# A minibinder for a Streptomyces DUF3846 protein

The starting design is a 63-residue minibinder that sets a four-stranded sheet and a helix against its target, a DUF3846 domain-containing protein from Streptomyces. No binding has been measured; all structures and outcomes here are computed predictions.

Target sequence: MPATNLALVIRPDASFDVIDWPEEMRSTLYTLYTALRCDHVDVVDVSPELSMWLDGSGITIGVPIDVPATKLYAVANGRAHQFYYGTVVITGGVDRHGDTIGLTREQCEMVLGMIGIEIPEIPHQHTK

Starting binder: MERYEVEIEVAGDTFILEAEEGSNIWYLELRDADGELLAEEEVESKEDPKEVLERHAKVQKSR

Predicted complex (target, then binder):
Amino acid sequence: MPATNLALVIRPDASFDVIDWPEEMRSTLYTLYTALRCDHVDVVDVSPELSMWLDGSGITIGVPIDVPATKLYAVANGRAHQFYYGTVVITGGVDRHGDTIGLTREQCEMVLGMIGIEIPEIPHQHTK
Amino acid sequence: MERYEVEIEVAGDTFILEAEEGSNIWYLELRDADGELLAEEEVESKEDPKEVLERHAKVQKSR
């Protein structure tokens, strides 16, 4: 089974980073706090296999709309009934213990494709 | 009713963000270039919707 050791940071300006998703649960919250620069997070279920994490403060005034994140939700669900603001982190769903899992490389590619970001060639398949 | 829209470019794709002003609420809609509605939301705000839309467009285009 492909490793689920990645997460994807998506920003309002469409910049992104692929980051490591740690195996230990305590480390996953710290990873989210660091990536989102917050001390409380909310989660949105994009699909059974994709979760989207956001700053849990609920403050959106003066925060830019994250069009890529909003598009991701819309592509997965047909339409979004709210906008998502600021930086988000995309992870996998939950395992049998209820712990959030990361993404595989293929899932990162799928997410970037769903939001229209051109994906550079990936080294695994002789992409250079 | 007043209606404002901006064109924004994200990852090379064009989107239309539109705001329709109510009393203390505005109605936001995001559409793709083909006119498909991607998202909609009612937002309570005292800010000028034209300034808010321009600020969002600036963030997307300033890259």

The binder's fourth strand pairs with the backbone of target Ala80, while binder Leu17, Leu28, Leu30 and Ala39 gather around target Phe83. The binder's helix rests against target Pro64 and Ile65. Each round mutates the working design, the best binder so far.

## The rim and the sheet

Problem 1. Determine whether the Glu5→Arg variant retains, exceeds, or falls short of the working design's predicted binding.

Solution. It retains it. Neither side chain at this first-strand position keeps hold of the target, so the charge reversal has little to act on.

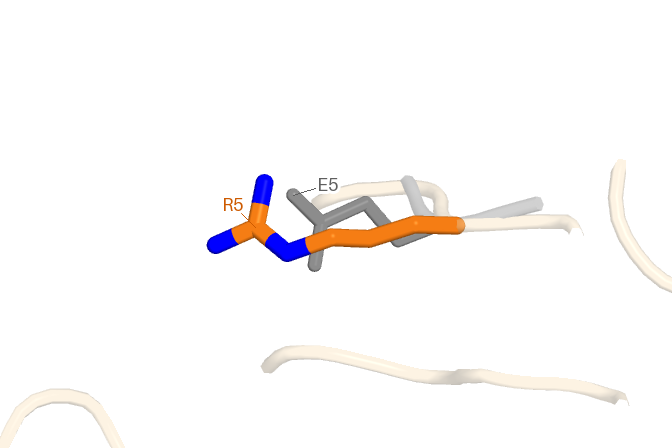
Glu5→Arg, with the old side chain gray and the new one orange; target residues, blue in these close-ups, are too distant to appear here. Only one of the repeated predictions is pictured each time, with dashes for its possible hydrogen bonds; a bond that most other predictions lack is treated as absent in the text.

Problem 2. What's the predicted effect of Arg63→Ser on binding?

Solution. Neutral. The binder's C-terminal arginine only grazes target Asp13, and serine gives up that faint contact at no apparent cost.

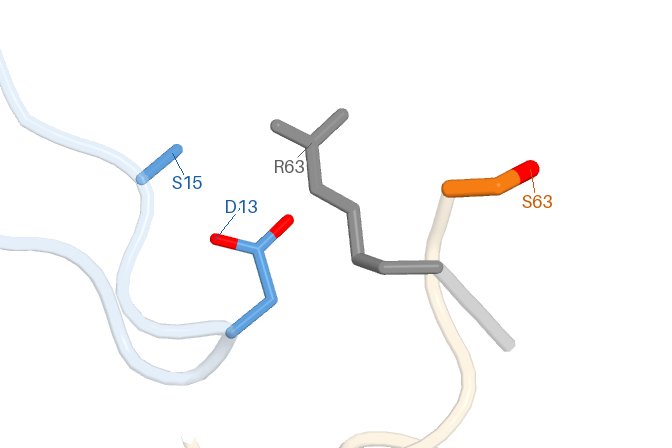
Arg63→Ser beside target Asp13 and Ser15.

Problem 3. Is predicted binding impaired by Glu40→Leu?

Solution. No, it's preserved. On the fourth strand, binder Glu40 forms a salt bridge with target Arg79 and a backbone hydrogen bond with target Ala80. Leucine loses both and merely brushes the target. Binder Phe15 gains contact with target Ile65 and Phe83 as binder Leu17 loses it, so the interface may simply rearrange.

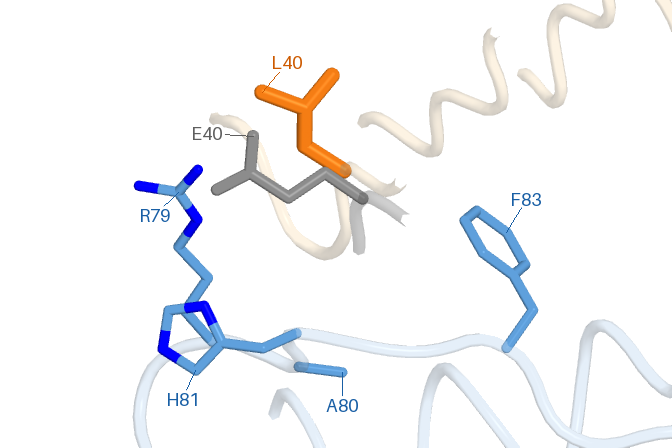
Glu40→Leu beside target Arg79, Ala80, His81 and Phe83.

Problem 4. Answer with up, down, or flat: how does Val10→Leu affect predicted binding?

Solution. Flat. Both first-strand side chains lie against Val67 and Pro68 in a target helix. The longer leucine also reaches target Ala14, without evident benefit.

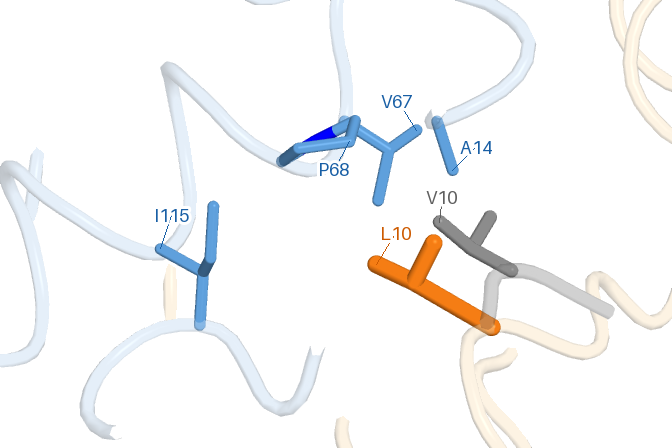
Val10→Leu with target Ala14, Val67, Pro68 and Ile115.

Problem 5. Determine whether Arg63→Gln retains, exceeds, or falls short of the working design's predicted binding.

Solution. It retains it. Like serine, glutamine finds no lasting partner, which again suggests that arginine's brush with target Asp13 is worth little. The working design is still the starting one.

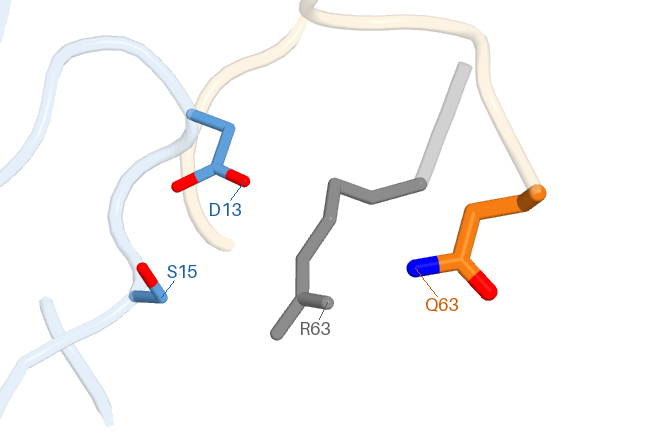
Arg63→Gln near target Asp13 and Ser15.

## The fourth strand and the helix

Problem 6. What's the expected effect of Ala39→Ile/His56→Tyr on binding?

Solution. Strongly negative. Binder Ala39 ordinarily nestles against target Ala80 and Phe83, and binder His56, on the helix, against target Pro64 and Ile65. With both enlarged, the model cannot place the binder reliably. Crowding is plausible, but this round cannot assign it to either mutation.

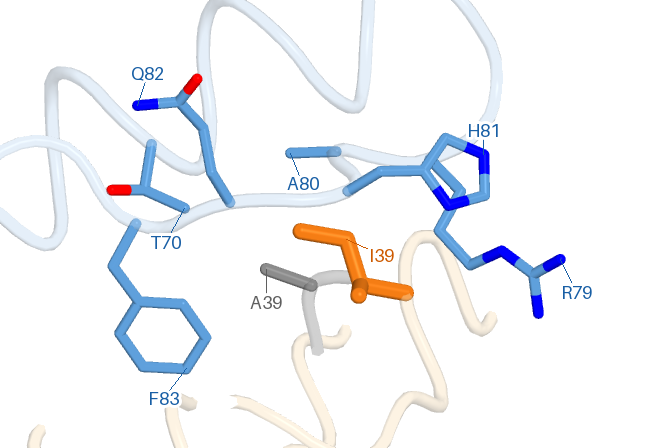
Ala39→Ile, overlaid on the earlier pose, among target Thr70, Ala80 and Phe83.

Problem 7. Is predicted binding impaired by Ala39→Phe/Val59→Ile?

Solution. Yes, severely. Binder Val59 sits against target Pro12, Asp13 and Pro64 in the working design, but the variant has no dependable pose to compare. Both failed pairs enlarge binder position 39, which makes it a suspect without clearing the other mutations.

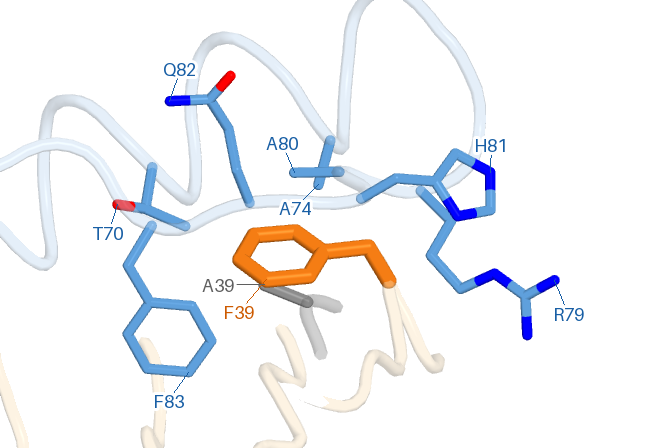
Ala39→Phe, overlaid on the earlier pose, among target Thr70, Ala74, Ala80 and Phe83.

Problem 8. Up, down, or flat: how does His56→Gln affect predicted binding?

Solution. Up. Histidine hydrogen-bonds to the backbone of target Ile65. Glutamine keeps that bond and the packing against target Pro64 and Ile65, and adds bonds to the backbone of target Ile61 and Val63. Its flexible amide, both donor and acceptor, probably suits this loop's exposed backbone better than a rigid ring. Binder Val43 and Val52 also come to rest on target Ile61. The mutation joins the working design.

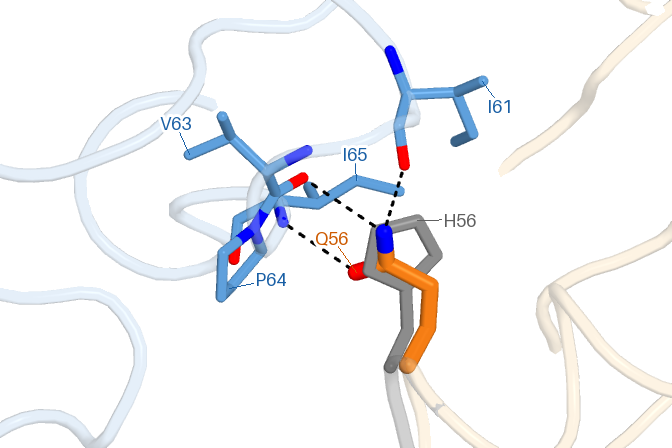
His56→Gln along target Ile61, Val63, Pro64 and Ile65.

Problem 9. Determine whether Leu38→Ile retains, exceeds, or falls short of the working design's predicted binding.

Solution. It retains it. Isoleucine loses leucine's contact with target Ala74 but keeps the backbone hydrogen bond to target Ala80. The strand pairing may matter more here than the side chain's shape.

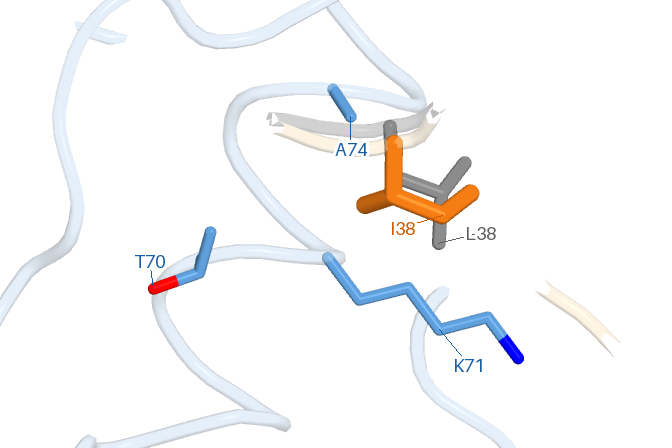
Leu38→Ile near target Thr70, Lys71 and Ala74.

Problem 10. What's the predicted effect of Leu17→Glu/Ala39→Gly on binding?

Solution. Neutral. On the second strand, binder position 17 trades nonpolar contact with target Ile65 and Phe83 for a hydrogen bond to target Tyr85. Binder Gly39 only skims the target, and its neighbor Glu40 loses the backbone bond to target Ala80. Binder Phe15 picks up target Ile65 and Phe83, so gains and losses may cancel. The pair is not kept.

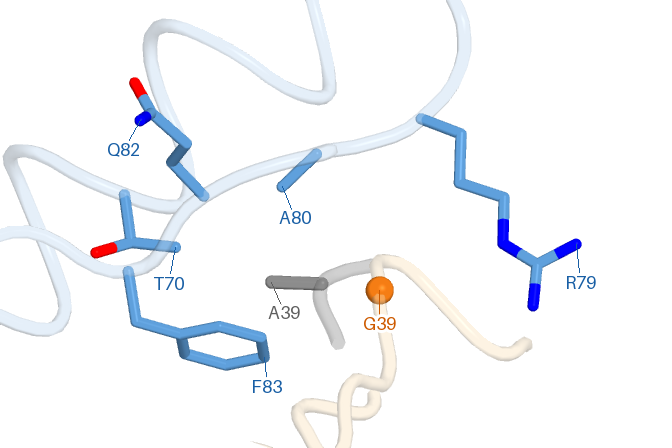
Ala39→Gly beside target Arg79, Ala80 and Phe83.

Problem 11. Is predicted binding impaired by Ala39→Ile alone?

Solution. Yes, severely. Isoleucine keeps alanine's contacts with target Ala80 and Phe83 and adds target Thr70 and Ala74, so touching more residues is no guarantee of a better fit. Nearby packing rearranges, and binder Leu17 leaves target Ile65. The likely reading is that a branched side chain overfills this space, which could also account for round 6.

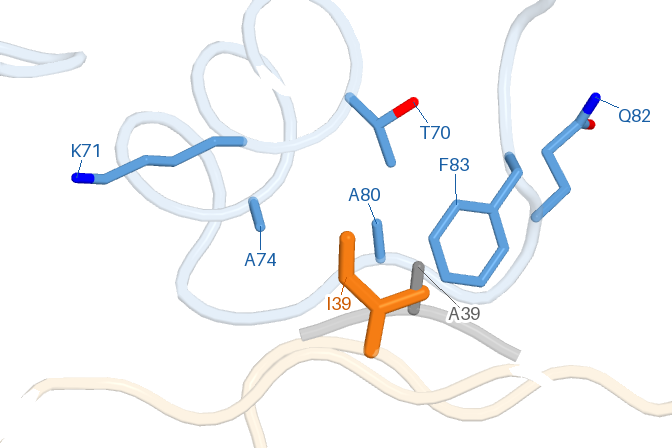
Ala39→Ile among target Thr70, Ala74, Ala80 and Phe83.

## The loops and the nonpolar face

Problem 12. Up, down, or flat: how does Ala11→Gly affect predicted binding?

Solution. Flat. Removing this loop residue's methyl group ends its contact with target Ile117, leaving light touches on target Asp13 and Ala14. Binder Gln60 also loses a hydrogen bond to the backbone of target Pro12. Neither interaction appears essential.

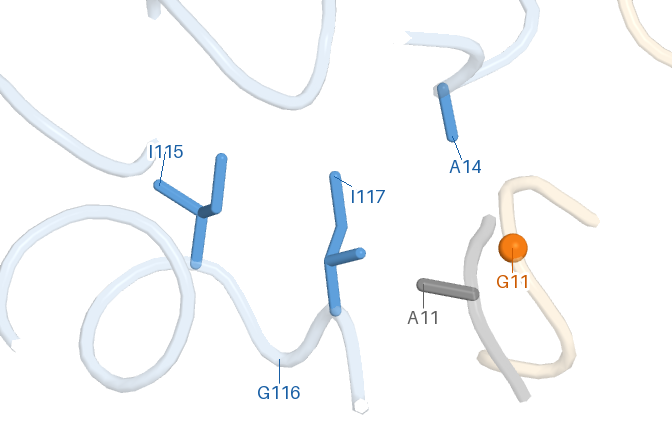
Ala11→Gly near target Ala14, Ile115, Gly116 and Ile117.

Problem 13. Determine whether Arg63→Leu retains, exceeds, or falls short of the working design's predicted binding.

Solution. It exceeds it. Where arginine grazed target Asp13, leucine settles against target Pro12, Asp13 and Pro64. Proline rings offer nonpolar surface, which may explain why leucine helps where serine and glutamine do not. Binder Leu30 also gains target Val67, and the improvement comes despite losing the salt bridge from binder Asp13 to target Lys71. The working design now carries His56→Gln/Arg63→Leu.

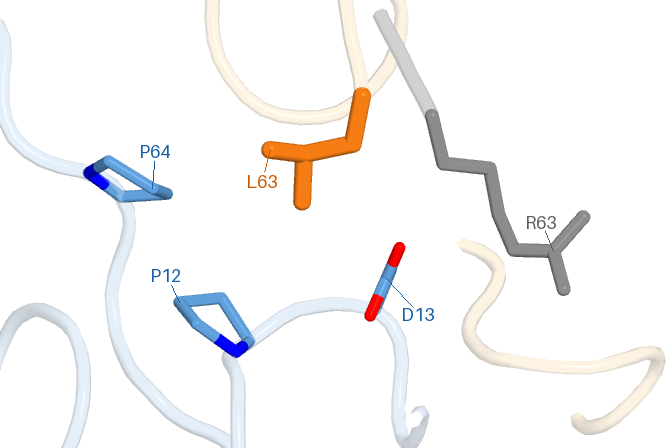
Arg63→Leu with target Pro12, Asp13 and Pro64, the old binder overlaid on the new pose.

Problem 14. What's the predicted effect of Leu30→Glu/Gln60→Glu on binding?

Solution. Strongly negative. On the third strand, binder position 30 exchanges packing against target Val67 and Phe83 for a salt bridge with target Lys71. On the helix, position 60 loses its hydrogen bond to the backbone of target Ile65, and the whole binder shifts. Charge is probably unwelcome on the nonpolar face, and glutamate lacks glutamine's hydrogen-bond donor; either change could be responsible.

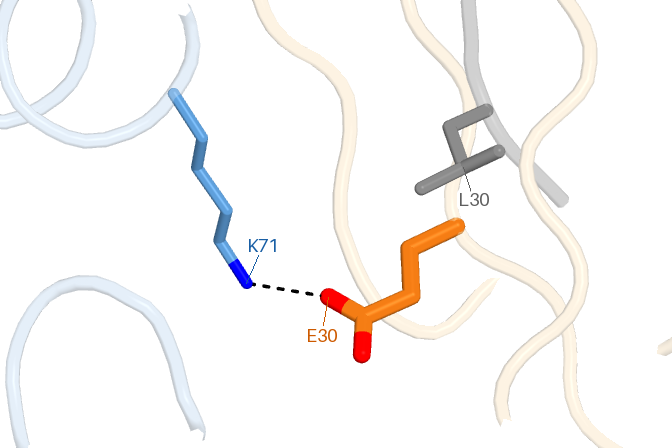
Leu30→Glu with target Lys71, the old binder overlaid on the new pose.

Problem 15. Is predicted binding impaired by Ile8→Arg?

Solution. Yes, severely. This first-strand isoleucine has only slight contact with target Val67, and arginine makes no stable contact. Yet the binder moves, with its Leu17 leaving target Ile65 and Phe83 and its Leu63 leaving target Pro12. The small direct loss hardly explains this; a long, charged side chain may disturb the surrounding nonpolar packing.

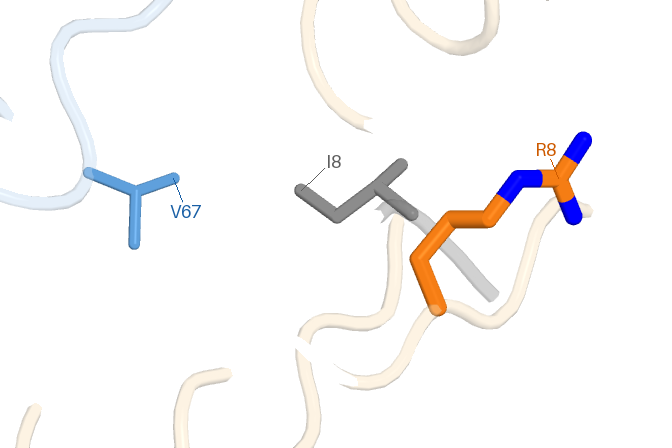
Ile8→Arg near target Val67.

Problem 16. Up, down, or flat: how does Ala39→Tyr affect predicted binding?

Solution. Down, by a large margin. Tyrosine keeps contact with target Ala80 but loses target Phe83. As the pose shifts, binder Leu17, Leu30 and Leu37 part from target Ile65, Phe83 and Arg79, respectively. Together with the isoleucine, phenylalanine and glycine variants, this suggests room for only a very small residue.

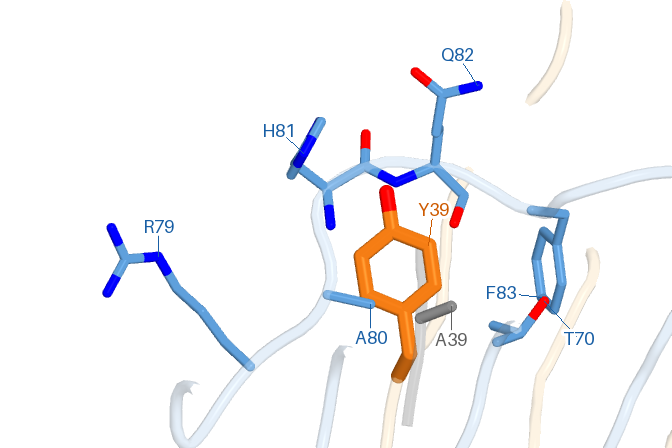
Ala39→Tyr among target Thr70, Arg79, Ala80 and Phe83.

Problem 17. Determine whether Leu63→Val retains, exceeds, or falls short of the working design's predicted binding.

Solution. It falls short. Valine is nonpolar too, but seems too short to reach target Pro12, Asp13 and Pro64. The salt bridge between binder Asp13 and target Lys71 returns without making up the difference. Position 63 appears to need reach as well as hydrophobicity.

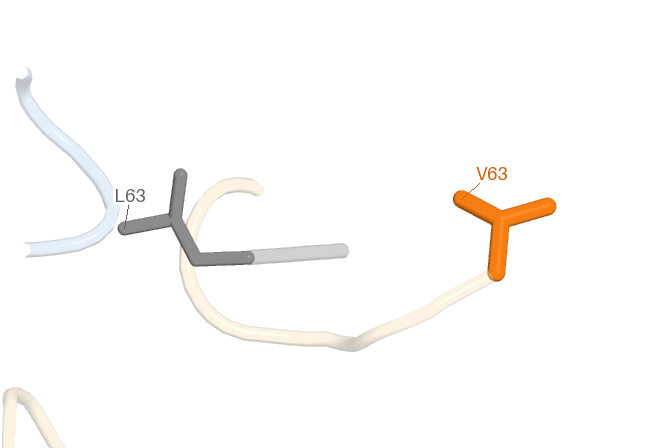
Leu63→Val, the old binder overlaid on the new pose, with no target residue near enough to show.

## The edge of the sheet

Problem 18. What's the predicted effect of Glu40→Asp/Lys46→Gly on binding?

Solution. Positive. Aspartate keeps the salt bridge to target Arg79 and the backbone bond to target Ala80, and adds a backbone bond to target Gln82. Binder Glu41 gains packing against target Tyr85. The shorter acid may let the strand lie closer. Binder loop position 46 has no lasting target contact before or after, but glycine could act through the fold, so the credit stays with the pair. Both mutations enter the working design.

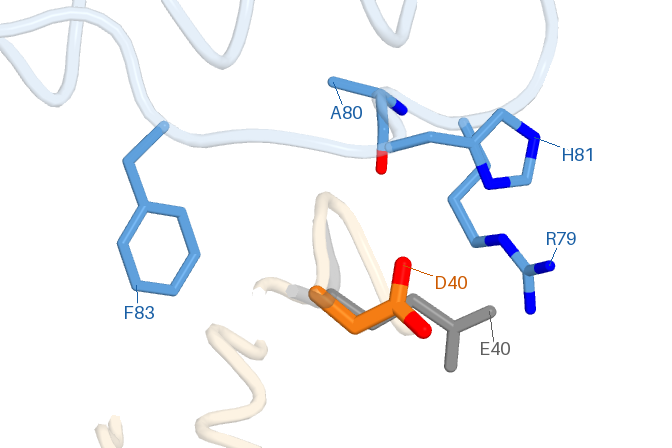
Glu40→Asp beside target Arg79, Ala80, His81 and Phe83.

Problem 19. Is predicted binding impaired by Glu41→Trp?

Solution. Yes, impaired. Glutamate hydrogen-bonds to target Tyr85 and the backbone of target Phe83. Tryptophan lies against target His81, Gln82 and Phe83 but makes neither bond. Binder Asp40 also loses its bond to target Gln82, and binder Gln56 its bond to target Ile65. Aromatic bulk seems a poor substitute for these polar links.

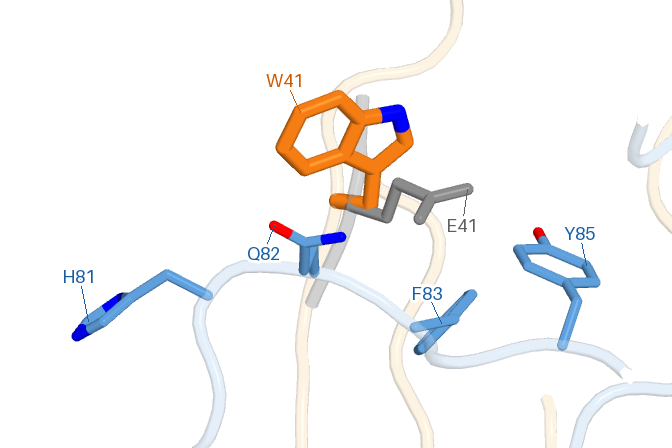
Glu41→Trp with target His81, Gln82, Phe83 and Tyr85.

## What the target wants

The best design comes from round 18 and carries Glu40→Asp/Lys46→Gly/His56→Gln/Arg63→Leu. Its interface is modelled with confidence, and it is predicted to bind far better than the starting design.

Final binder: MERYEVEIEVAGDTFILEAEEGSNIWYLELRDADGELLADEEVESGEDPKEVLERQAKVQKSL

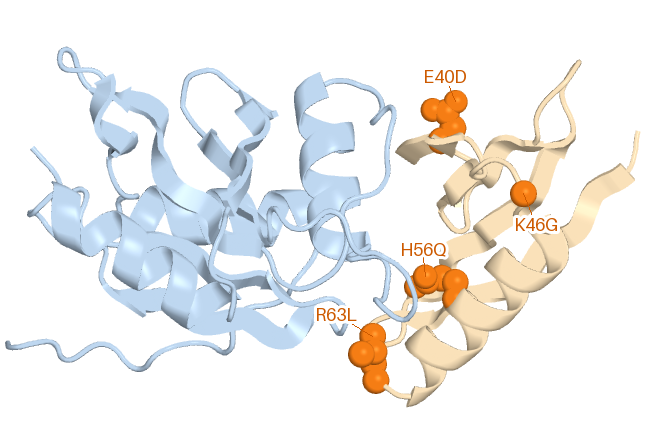
The final complex, with the target pale blue, the binder pale orange and the side chains that differ from the start as orange spheres.

The predictions favor a nonpolar face over target Ile65, Val67 and Phe83, supplied by binder Val10, Phe15, Leu17, Leu28 and Leu30, with Ile8 alongside. Beside it, they favor a fourth strand paired with the backbone of target Ala80 and Gln82. That strand does best with a very small residue at 39 and with Glu41 bonding to target Phe83 and Tyr85; Asp40, facing target Arg79, is favored in company with Gly46.

Along the target loop around Pro64, the predictions favor binder Gln56 for backbone hydrogen bonds, with Gln60 retained beside it, and a leucine at 63 long enough to reach target Pro12 and Pro64. The changes to avoid are bulk at binder position 39, arginine at 8, tryptophan at 41, shortening Leu63 to valine, and glutamates at 30 and 60 together.